Scientist: The target is a bacterial JAB domain-containing protein: MKAIFRINRALLDEIHSDLNRRHPFAVERVGFIACGAAALPDGYLLLAQSYHPVADEHYEEDLLVGAMMGSNAIRKSLQLAYQEPVSMFHVHRHEHRGKPHFSRVDVQESARFVPDFWKVRPNKPHGAIVLSHDSMSGAWWNPESKKAQSFAEMAVIGRPTFTYREEAWTLADRVSLAPTAMM

The starting nanobody, numbered sequentially along its chain, is: QVQLQESGGGLVQAGGSLRLSCAASGNTSGLRMMGWYRQAPGKERELVASINTYGRTKYADSVKGRFTISRDNAKNTVYLQMNSLKPEDTAVYYCAANVRPPGSSGYFWRNPKVYWGQGTQVTVSS

Modelled complex:
């Protein structure tokens, strides 16, 4: 199964504008992209329709556990997916140029959100998108296999249209990371 | 390889005040949150107050309005001003600090490396 992601430039600019806002208490902002999913012979076409920022009060930090979205942010995003037949994609931005990559933490957190979206939209692909200042990468979870894959293609529709391609991979390939000696 | 050095504990009468300090040294460039936990005999260690690098604070309900946490980022030092002390505040107070895991990005970072101080006794007499 393959998936193609498409977003118009105006919506992408809106996402960057929100994610770029300074945060008095967090390193990076997060939000959710609601996508329409159209069937293809070998998978899905995902069309970004709207962006839903996470409110400042829904960011949680705990000294022993780490940083995460609070339950109210998840609940609001679930309510959207309950009301509309959409695929939900968590989005955040790394503060660099060039192709971004999912960290081990990004993969783990994305895996936690997807089952919640399946509770309300069990037959839709859901996933995560990571941005950099000038590029993007994404992962989508197949509702049948329950496995994550990269997008075969991601495109920003506009003048000009930019296309991003990834080599095929699965989530298992990303989580098999060697330990880092940085401590 | 962050070391935490606590100071300011002691014996005080109910209604009194104490100020705890905790200085971090070593590789402090990755510090995110600092805070205070306490443990009374026979009880679980509990959060008293925490503060991140941007000044956002969190307090246990039992200390709100009486305790104030503050932080000097230039000195990597966290302070706990404890006012209106009660006998139930008697505990060993531990400074704690966390560091984002290596390779983490974005807001989501779990299972941070946590460093602890040795603890300082606070005793509030009736």
């Amino acid at each position: 199964m393959k998936a193609i992601f498409r977003i118009n430039r105006a919506l992408l600019d809106e996402i960057h504008s929100d994610l770029n806002r300074r945060h008095p208490f967090a390193v990076e902002r997060v939000g959710f992209i609601a996508c329409g999913a159209a069937a293809l012979p070998d998978g899905y076409l995902l069309l970004a329709q709207s962006y839903h920022p996470v409110a400042d009060e829904h960011y949680e930090e705990d000294l022993l556990v780490g940083a995460m979205m609070g339950s109210n942010a998840i609940r609001k995003s679930l309510q959207l997916a309950y009301q509309e037949p959409v695929s939900m994609f968590h989005v955040h931005r790394h503060e660099h140029r060039g192709k971004p990559h999912f960290s081990r933490v990004d993969v783990q957190e994305s895996a936690r959100f997807v089952p919640d979206f399946w509770k309300v939209r069990p037959n839709k692909p859901h996933g995560a998108i990571v941005l950099s200042h000038d590029s993007m990468s994404g992962a989508w979870w197949n509702p049948e296999s329950k496995k994550a894959q990269s997008f075969a293609e991601m495109a920003v529709i506009g003048r000009p249209t930019f296309t991003y391609r990834e080599e095929a991979w699965t989530l298992a390939d990303r989580v098999s990371l060697a330990p880092t000696a940085m401590m | 390889q962050v070391q935490l050095q606590e100071s300011g504990g002691g014996l005080v009468q109910a209604g009194g005040s104490l100020r705890l300090s905790c200085a971090a040294s070593g590789n402090t460039s990755g510090l995110r949150m600092m805070g205070w936990y306490r443990q009374a005999p026979g009880k679980e260690r509990e959060l008293v107050a925490s503060i991140n690098t941007y000044g956002r604070t969190k307090y246990a309900d039992s200390v709100k309005g009486r305790f104030t946490i503050s932080r000097d980022n230039a000195k990597n030092t966290v302070y706990l001003q404890m006012n209106s002390l009660k006998p139930e505040d008697t505990a060993v107070y531990y400074c704690a600090a966390n560091v984002r895991p290596p390779g983490s990005s974005g807001y989501f970072w779990r299972n941070p490396k946590v460093y602890w101080g040795q603890g300082t006794q606070v005793t509030v007499s009736s």

All structures and effects here are computed predictions, not laboratory measurements.

What does Tyr54Arg do in the binder's CDR2?

Colleague: The predicted effect is neutral. Tyrosine lies against the target's Pro24, Phe25 and Ala26. Arginine keeps Phe25 and hydrogen-bonds to Ala26's backbone, but approaches the target's similarly charged Arg22. Gains and losses may cancel, and the starting sequence remains the working design.

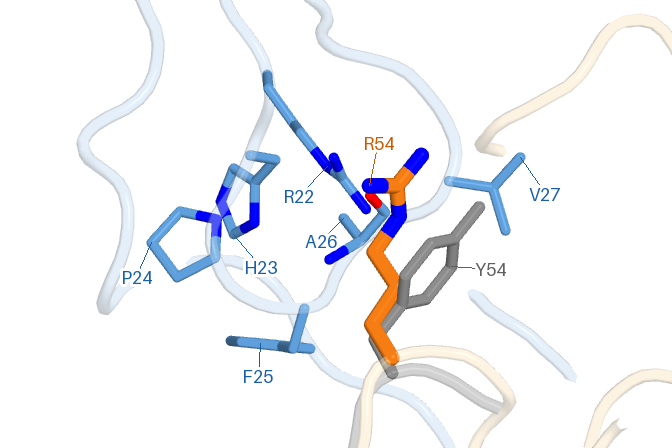
Tyr54Arg near target Arg22, Phe25 and Ala26, with the old side chain gray, the new one orange and target residues blue. Dashes in these pictures mark polar contacts in a single prediction; the discussion ignores those that don't recur across predictions.

Scientist: And Tyr54Ile, with Gly103His in CDR3?

Colleague: Again the predicted effect is neutral, so neither stays. Isoleucine still covers the target's Pro24 and Phe25, though not Ala26. Glycine only grazes the target's Ser103, and histidine finds no lasting partner. Position 54 seems not to need a ring.

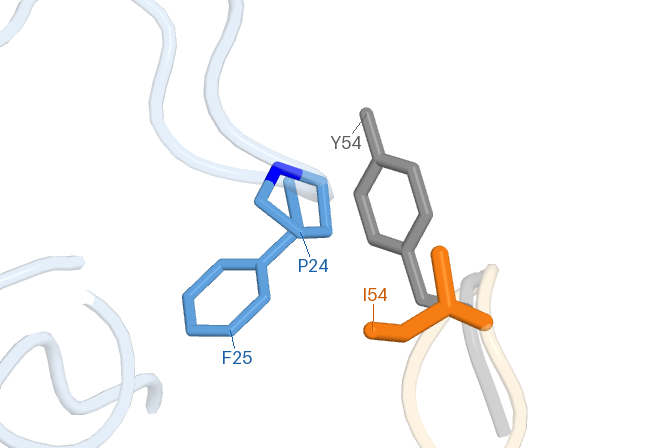
Tyr54Ile beside target Pro24 and Phe25, with the old binder superimposed on the new pose.

Scientist: What about Ala96Val and Tyr107Arg, both in CDR3?

Colleague: The prediction shows essentially no change, and the working design stands. Valine touches the target's Leu63 as alanine does. Arginine gives up tyrosine's contacts with the target's Ala26, Tyr59, Glu60, Ala67 and Met68, instead forming salt bridges with Glu28 and Asp106 and a hydrogen bond to His92. Pairing with those acids may repay the lost packing.

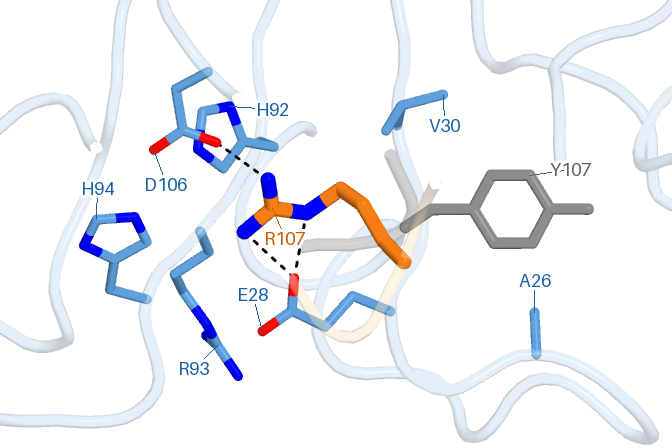
Tyr107Arg among target Glu28, Val30, His92 and Asp106.

Scientist: Suppose Tyr107Met comes with Arg110Lys, also in CDR3.

Colleague: The predicted effect is negative, and both are dropped. Of tyrosine's target partners, methionine retains only Tyr59. Lysine preserves the salt bridge to the target's Glu109 but loses arginine's packing there and on Met68 and Arg112. Either loss could be responsible.

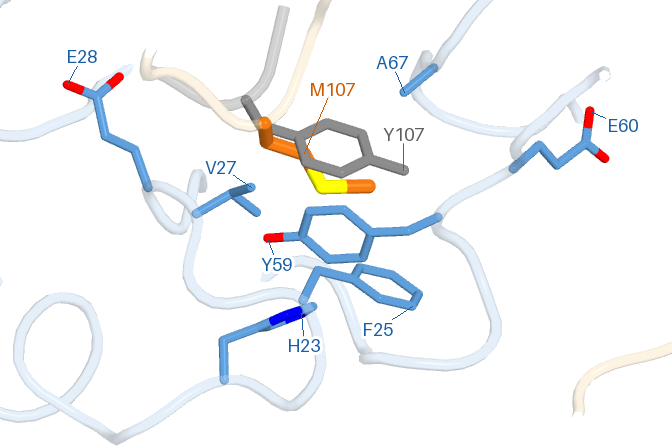
Tyr107Met near target Tyr59, Glu60 and Ala67.

Scientist: How do Tyr107Phe and Trp109Tyr fare in that loop?

Colleague: Their predicted effect is positive, and both enter the working design. Phenylalanine loses the hydrogen bond to the target's Glu60 backbone but keeps a ring against Ala26, Tyr59 and Ala67. The binder's Tyr109 preserves tryptophan's packing on the target's Gly66 and Ala67 and its backbone pairing with Ala67, and adds a hydrogen bond to Glu61. That bond may help, though neither mutation appears alone.

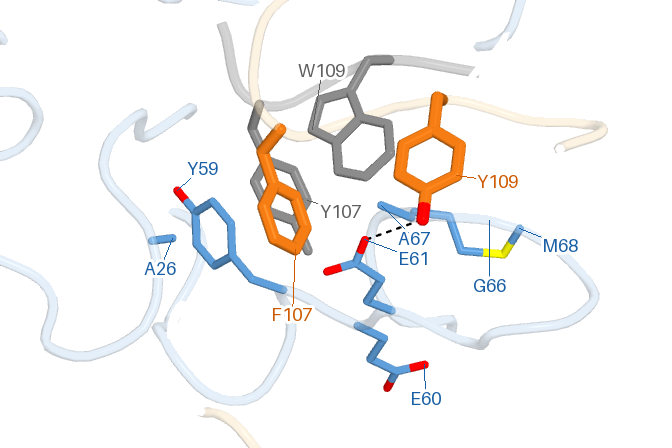
Tyr107Phe and Trp109Tyr with target Ala26, Tyr59, Glu60, Glu61, Gly66 and Ala67.

Scientist: What happens with Met33Asn in CDR1 and Lys58Arg in CDR2?

Colleague: A large negative effect is predicted, so we discard them. Methionine rests on the target's Glu61, Asp62 and Leu63, while lysine bonds to Glu61's backbone and pairs with Asp62's charge. The variant has no reliable placement, leaving its contacts unknown. Polar asparagine may suit Leu63 poorly, or arginine may not fit in lysine's place.

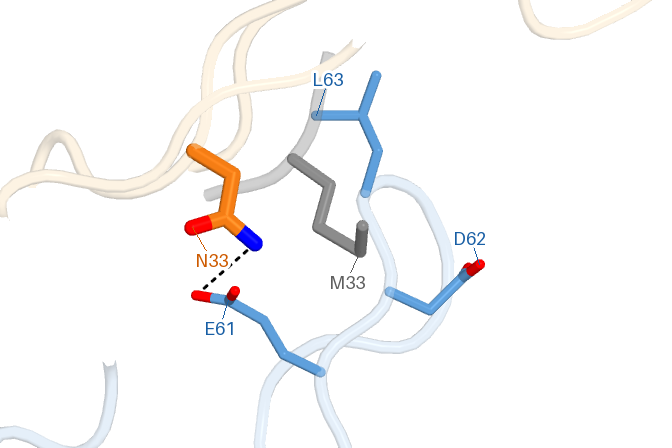
Met33Asn beside target Glu61, Asp62 and Leu63.

Scientist: And Pro102Ala with Phe107Leu, in CDR3?

Colleague: This pair has a negative predicted effect and is set aside. Proline has no stable target contact, and alanine merely brushes the target's Val105. Leucine keeps the target's Tyr59 and gains Glu28, but loses Ala26, Glu60 and Ala67. It may cover this surface less well than a flat ring, although removing proline could also loosen the loop.

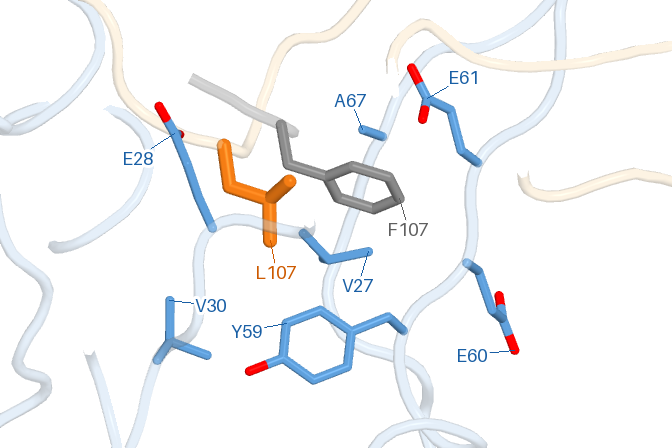
Phe107Leu near target Glu28, Tyr59, Glu60 and Ala67.

Scientist: What of the CDR3 mutations Phe108Lys and Asn111Gln?

Colleague: The predicted effect is strongly negative; neither is kept. Phenylalanine nestles among the target's Val30, Tyr59, Met68 and Met69, and asparagine pairs backbone to backbone with its Val65. The variant's position is too uncertain to read. Putting a charge into that largely hydrophobic patch is plausibly costly, but glutamine could contribute.

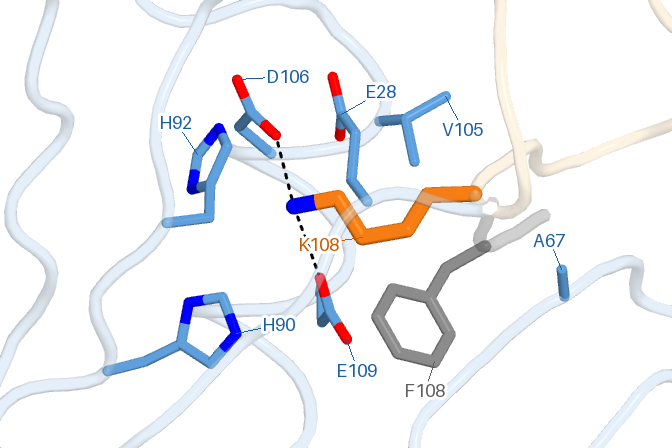
Phe108Lys near target Ala67, His90 and Glu109.

Scientist: How about Arg56Ile in CDR2 with Asn98Arg in CDR3?

Colleague: They are rejected, with a large negative predicted effect. Arg56 lies on the target's Phe25 and bonds to its Tyr59 backbone, while Asn98 touches the target's Leu63 and bonds to its backbone. No trustworthy pose emerges. Isoleucine has no side-chain hydrogen-bond donor, and a long arginine at 98 might crowd Leu63.

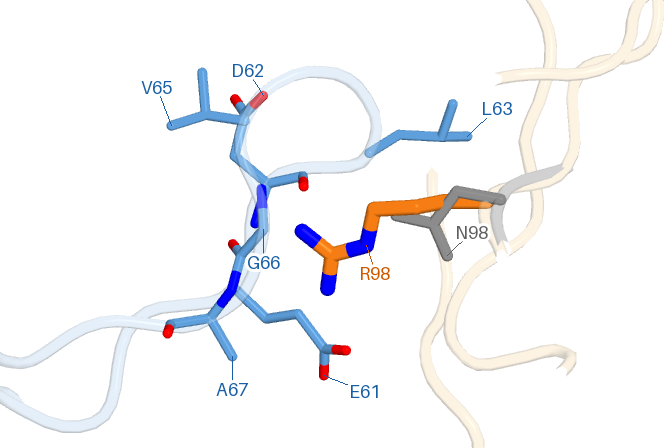
Asn98Arg near target Asp62, Leu63 and Val65, with the variant superimposed on the earlier pose.

Scientist: And Asn98Ala together with Phe108Tyr?

Colleague: Here the predicted effect is positive, and the working design takes both. Alanine still touches the target's Leu63 without asparagine's hydrogen bond, so that bond looks dispensable. Tyrosine keeps the target's Val30, Met68 and Met69, trades Tyr59 for His90, Glu109 and Phe113, and hydrogen-bonds to His90. A ring with a polar tip seems to suit this pocket, though the credit cannot be divided.

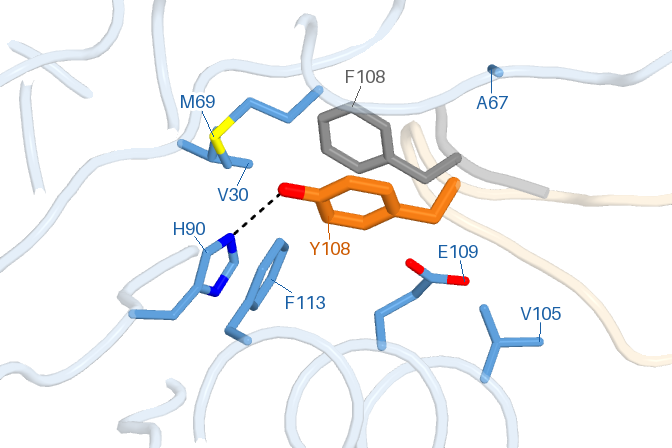
Phe108Tyr among target Val30, Met69, His90, Glu109 and Phe113.

Scientist: What do Ser104Tyr and Pro112Phe do in CDR3?

Colleague: Their predicted effect is sharply negative, so the working design is unchanged. Serine only skims the target's Val105, whereas proline sits against its Leu64, Val65 and Gly66. The variant cannot be placed with confidence. Losing proline's rigidity may disturb the loop, or either new ring may be too bulky.

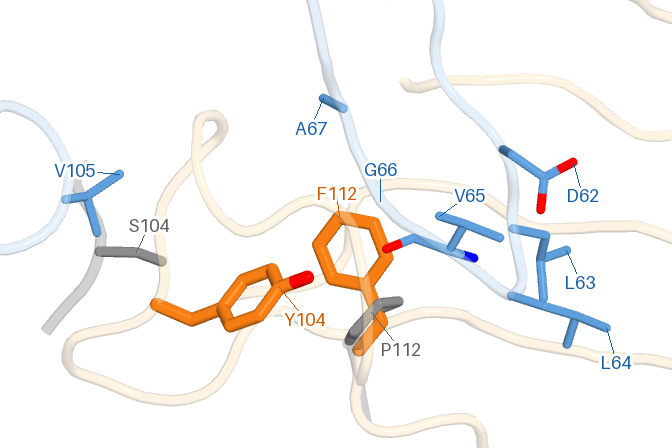
Ser104Tyr and Pro112Phe near target Leu64, Val65, Gly66 and Val105, with the variant overlaid on the earlier pose.

Scientist: What if Arg56Ile is paired with Tyr109Glu?

Colleague: The prediction is for a large negative effect, and both are left out. Without a dependable pose, I can only reason from the old contacts. Isoleucine again cannot offer arginine's bond to the target's Tyr59 backbone. Glutamate removes the ring from the target's Gly66 and Ala67 and could repel Glu61, tyrosine's hydrogen-bond partner.

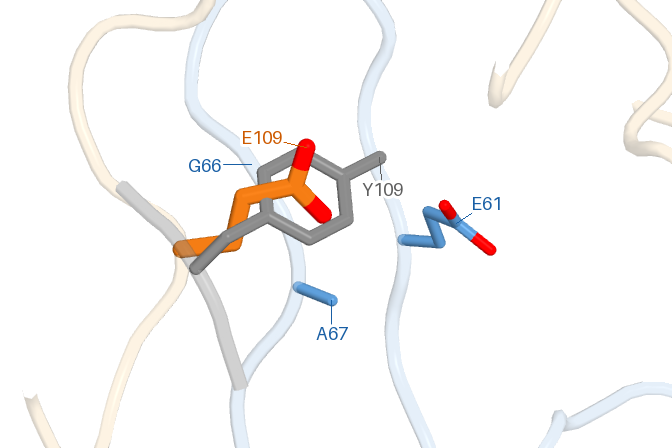
Tyr109Glu beside target Glu61, Gly66 and Ala67, with the variant overlaid on the earlier pose.

Scientist: Take Asn52Thr in CDR2 with Val114Phe in CDR3.

Colleague: The predicted effect is heavily negative, and we keep neither. Asparagine hydrogen-bonds to the target's Glu61 and Phe25 backbone; threonine scarcely reaches Glu61. Phenylalanine touches the target's Leu63 and Leu64 as valine does, but the binder shifts, with its Tyr37 leaving Leu64 and its Tyr54 leaving Ala26 and Val27. Lost bonds or added bulk could drive that movement.

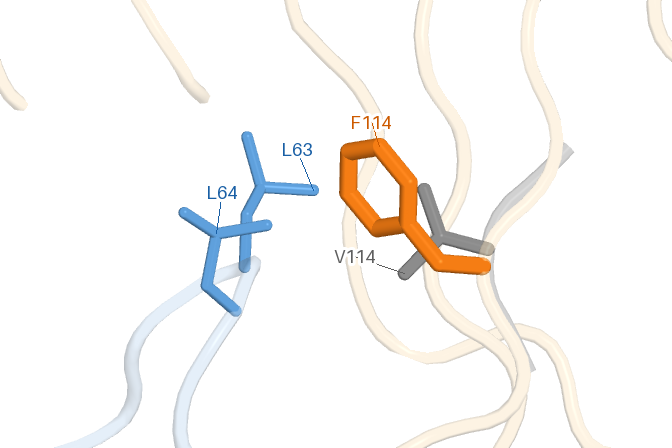
Val114Phe against target Leu63 and Leu64.

Scientist: What does Met33Val do by itself?

Colleague: It has a positive predicted effect and joins the working design. Valine keeps methionine's contacts with the target's Glu61 and Leu63 and gives up Asp62. The binder's Arg32 now rests on Glu61, and its Lys58 gains a bond to that residue's backbone. A shorter hydrophobic side chain may let these neighbours settle closer.

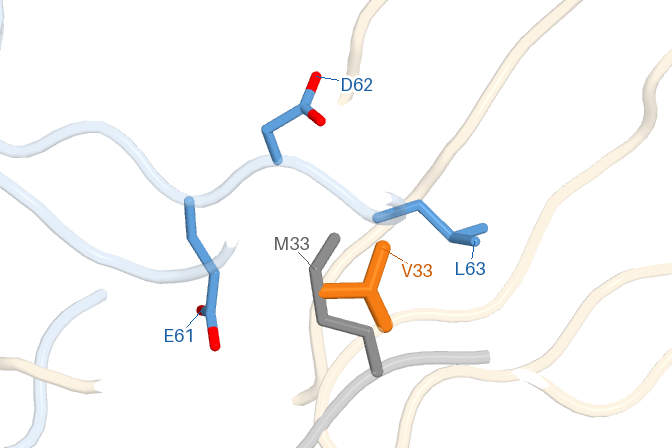
Met33Val beside target Glu61, Asp62 and Leu63.

Scientist: And Arg110Asn with Pro112Tyr?

Colleague: That gives a large negative predicted effect, so both are dropped. Arginine lies on the target's Met68 and Arg112 and forms a salt bridge with its Glu109, which neutral asparagine cannot do. Tyrosine removes the proline beside the target's Leu64 to Gly66. With no credible pose, either remains suspect.

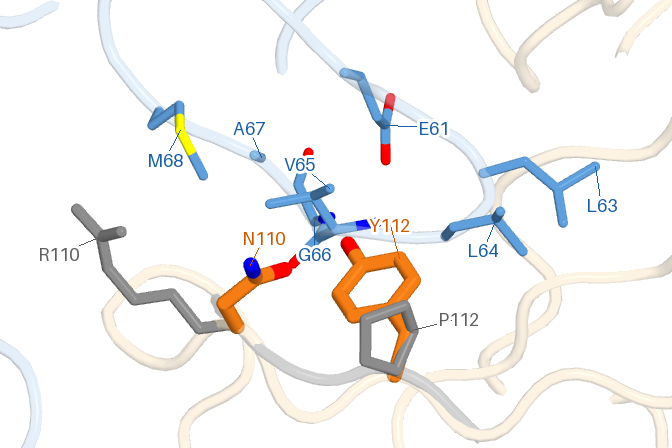
Arg110Asn and Pro112Tyr near target Leu64, Val65, Gly66 and Met68, with the variant superimposed on the earlier pose.

Scientist: How does Arg56Leu fare with Tyr109Met?

Colleague: The predicted effect is very negative, and the working design holds. Arg56 now bonds to the target's backbone at Glu57 and Tyr59, and Tyr109 to its Glu61. The variant's placement is unresolved, but these hydrophobic replacements are unlikely to reproduce those bonds.

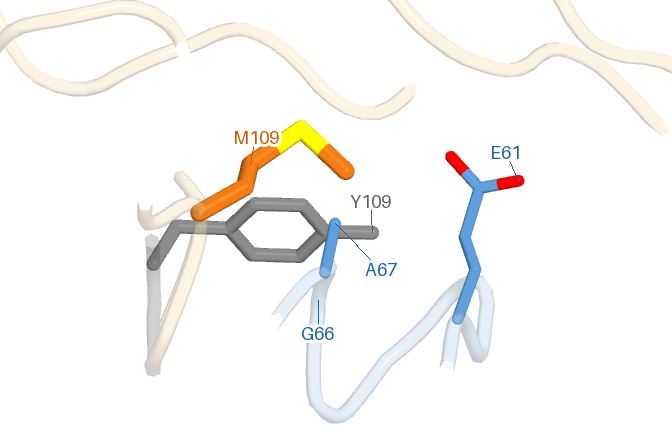
Tyr109Met beside target Glu61, Gly66 and Ala67.

Scientist: What about Asn111Asp and Pro112Glu?

Colleague: A strongly negative effect is predicted, and neither is carried forward. The original residues follow the target's Leu64 to Gly66, with asparagine's backbone bonded to Val65. No convincing pose remains. Acids may be unwelcome on this nonpolar stretch near the target's Glu61 and Asp62, though proline loss, shared with the other variants at 112, could suffice.

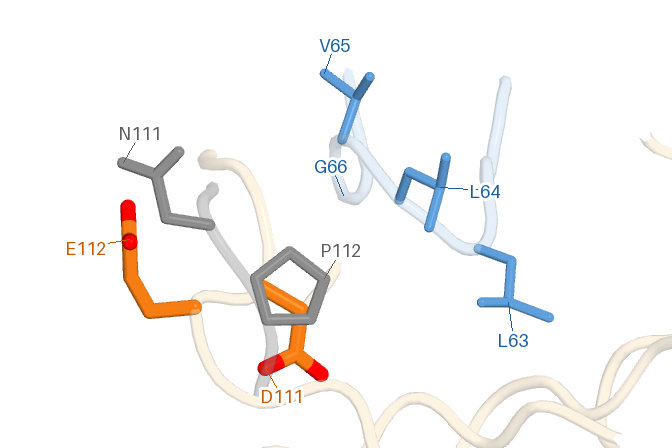
Asn111Asp and Pro112Glu near target Leu63, Leu64, Val65 and Gly66, with the variant overlaid on the earlier pose.

Scientist: Which design comes out best overall?

Colleague: The one carrying Met33Val, Asn98Ala, Tyr107Phe, Phe108Tyr and Trp109Tyr. It is predicted to be far better than the start, with moderate confidence in its interface: QVQLQESGGGLVQAGGSLRLSCAASGNTSGLRVMGWYRQAPGKERELVASINTYGRTKYADSVKGRFTISRDNAKNTVYLQMNSLKPEDTAVYYCAAAVRPPGSSGFYYRNPKVYWGQGTQVTVSS

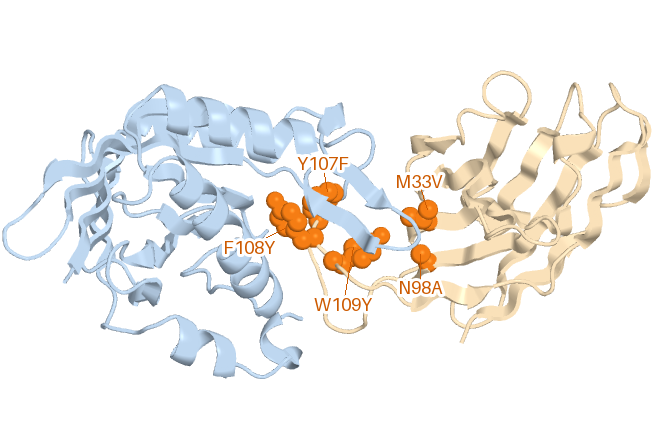
The final complex, with the target pale blue, the binder pale orange and side chains that differ from the start as orange spheres.

Scientist: So what does this target want from a binder?

Colleague: The predictions favor an aromatic run in CDR3: Phe107 against the target's Ala26, Tyr59 and Ala67; Tyr108 in the hydrophobic pocket, bonded to His90; and Tyr109 over Gly66 and Ala67, reaching Glu61. They favor compact nonpolar residues at binder positions 33, 98 and 114 around the target's Leu63, with Pro112 beside the binder's backbone pairing to Val65.

They also favor keeping the binder's Asn52, Arg56, Lys58 and Arg110, which bond to target backbone or acidic side chains. Position 54 looks tolerant, and arginine may serve at 107.

They disfavor methionine or leucine at 107, charge at 108 or 109, bulk at 98 or 114, and replacing Arg56 or Pro112. These warnings all rest on paired mutations, so each individual cause remains an inference.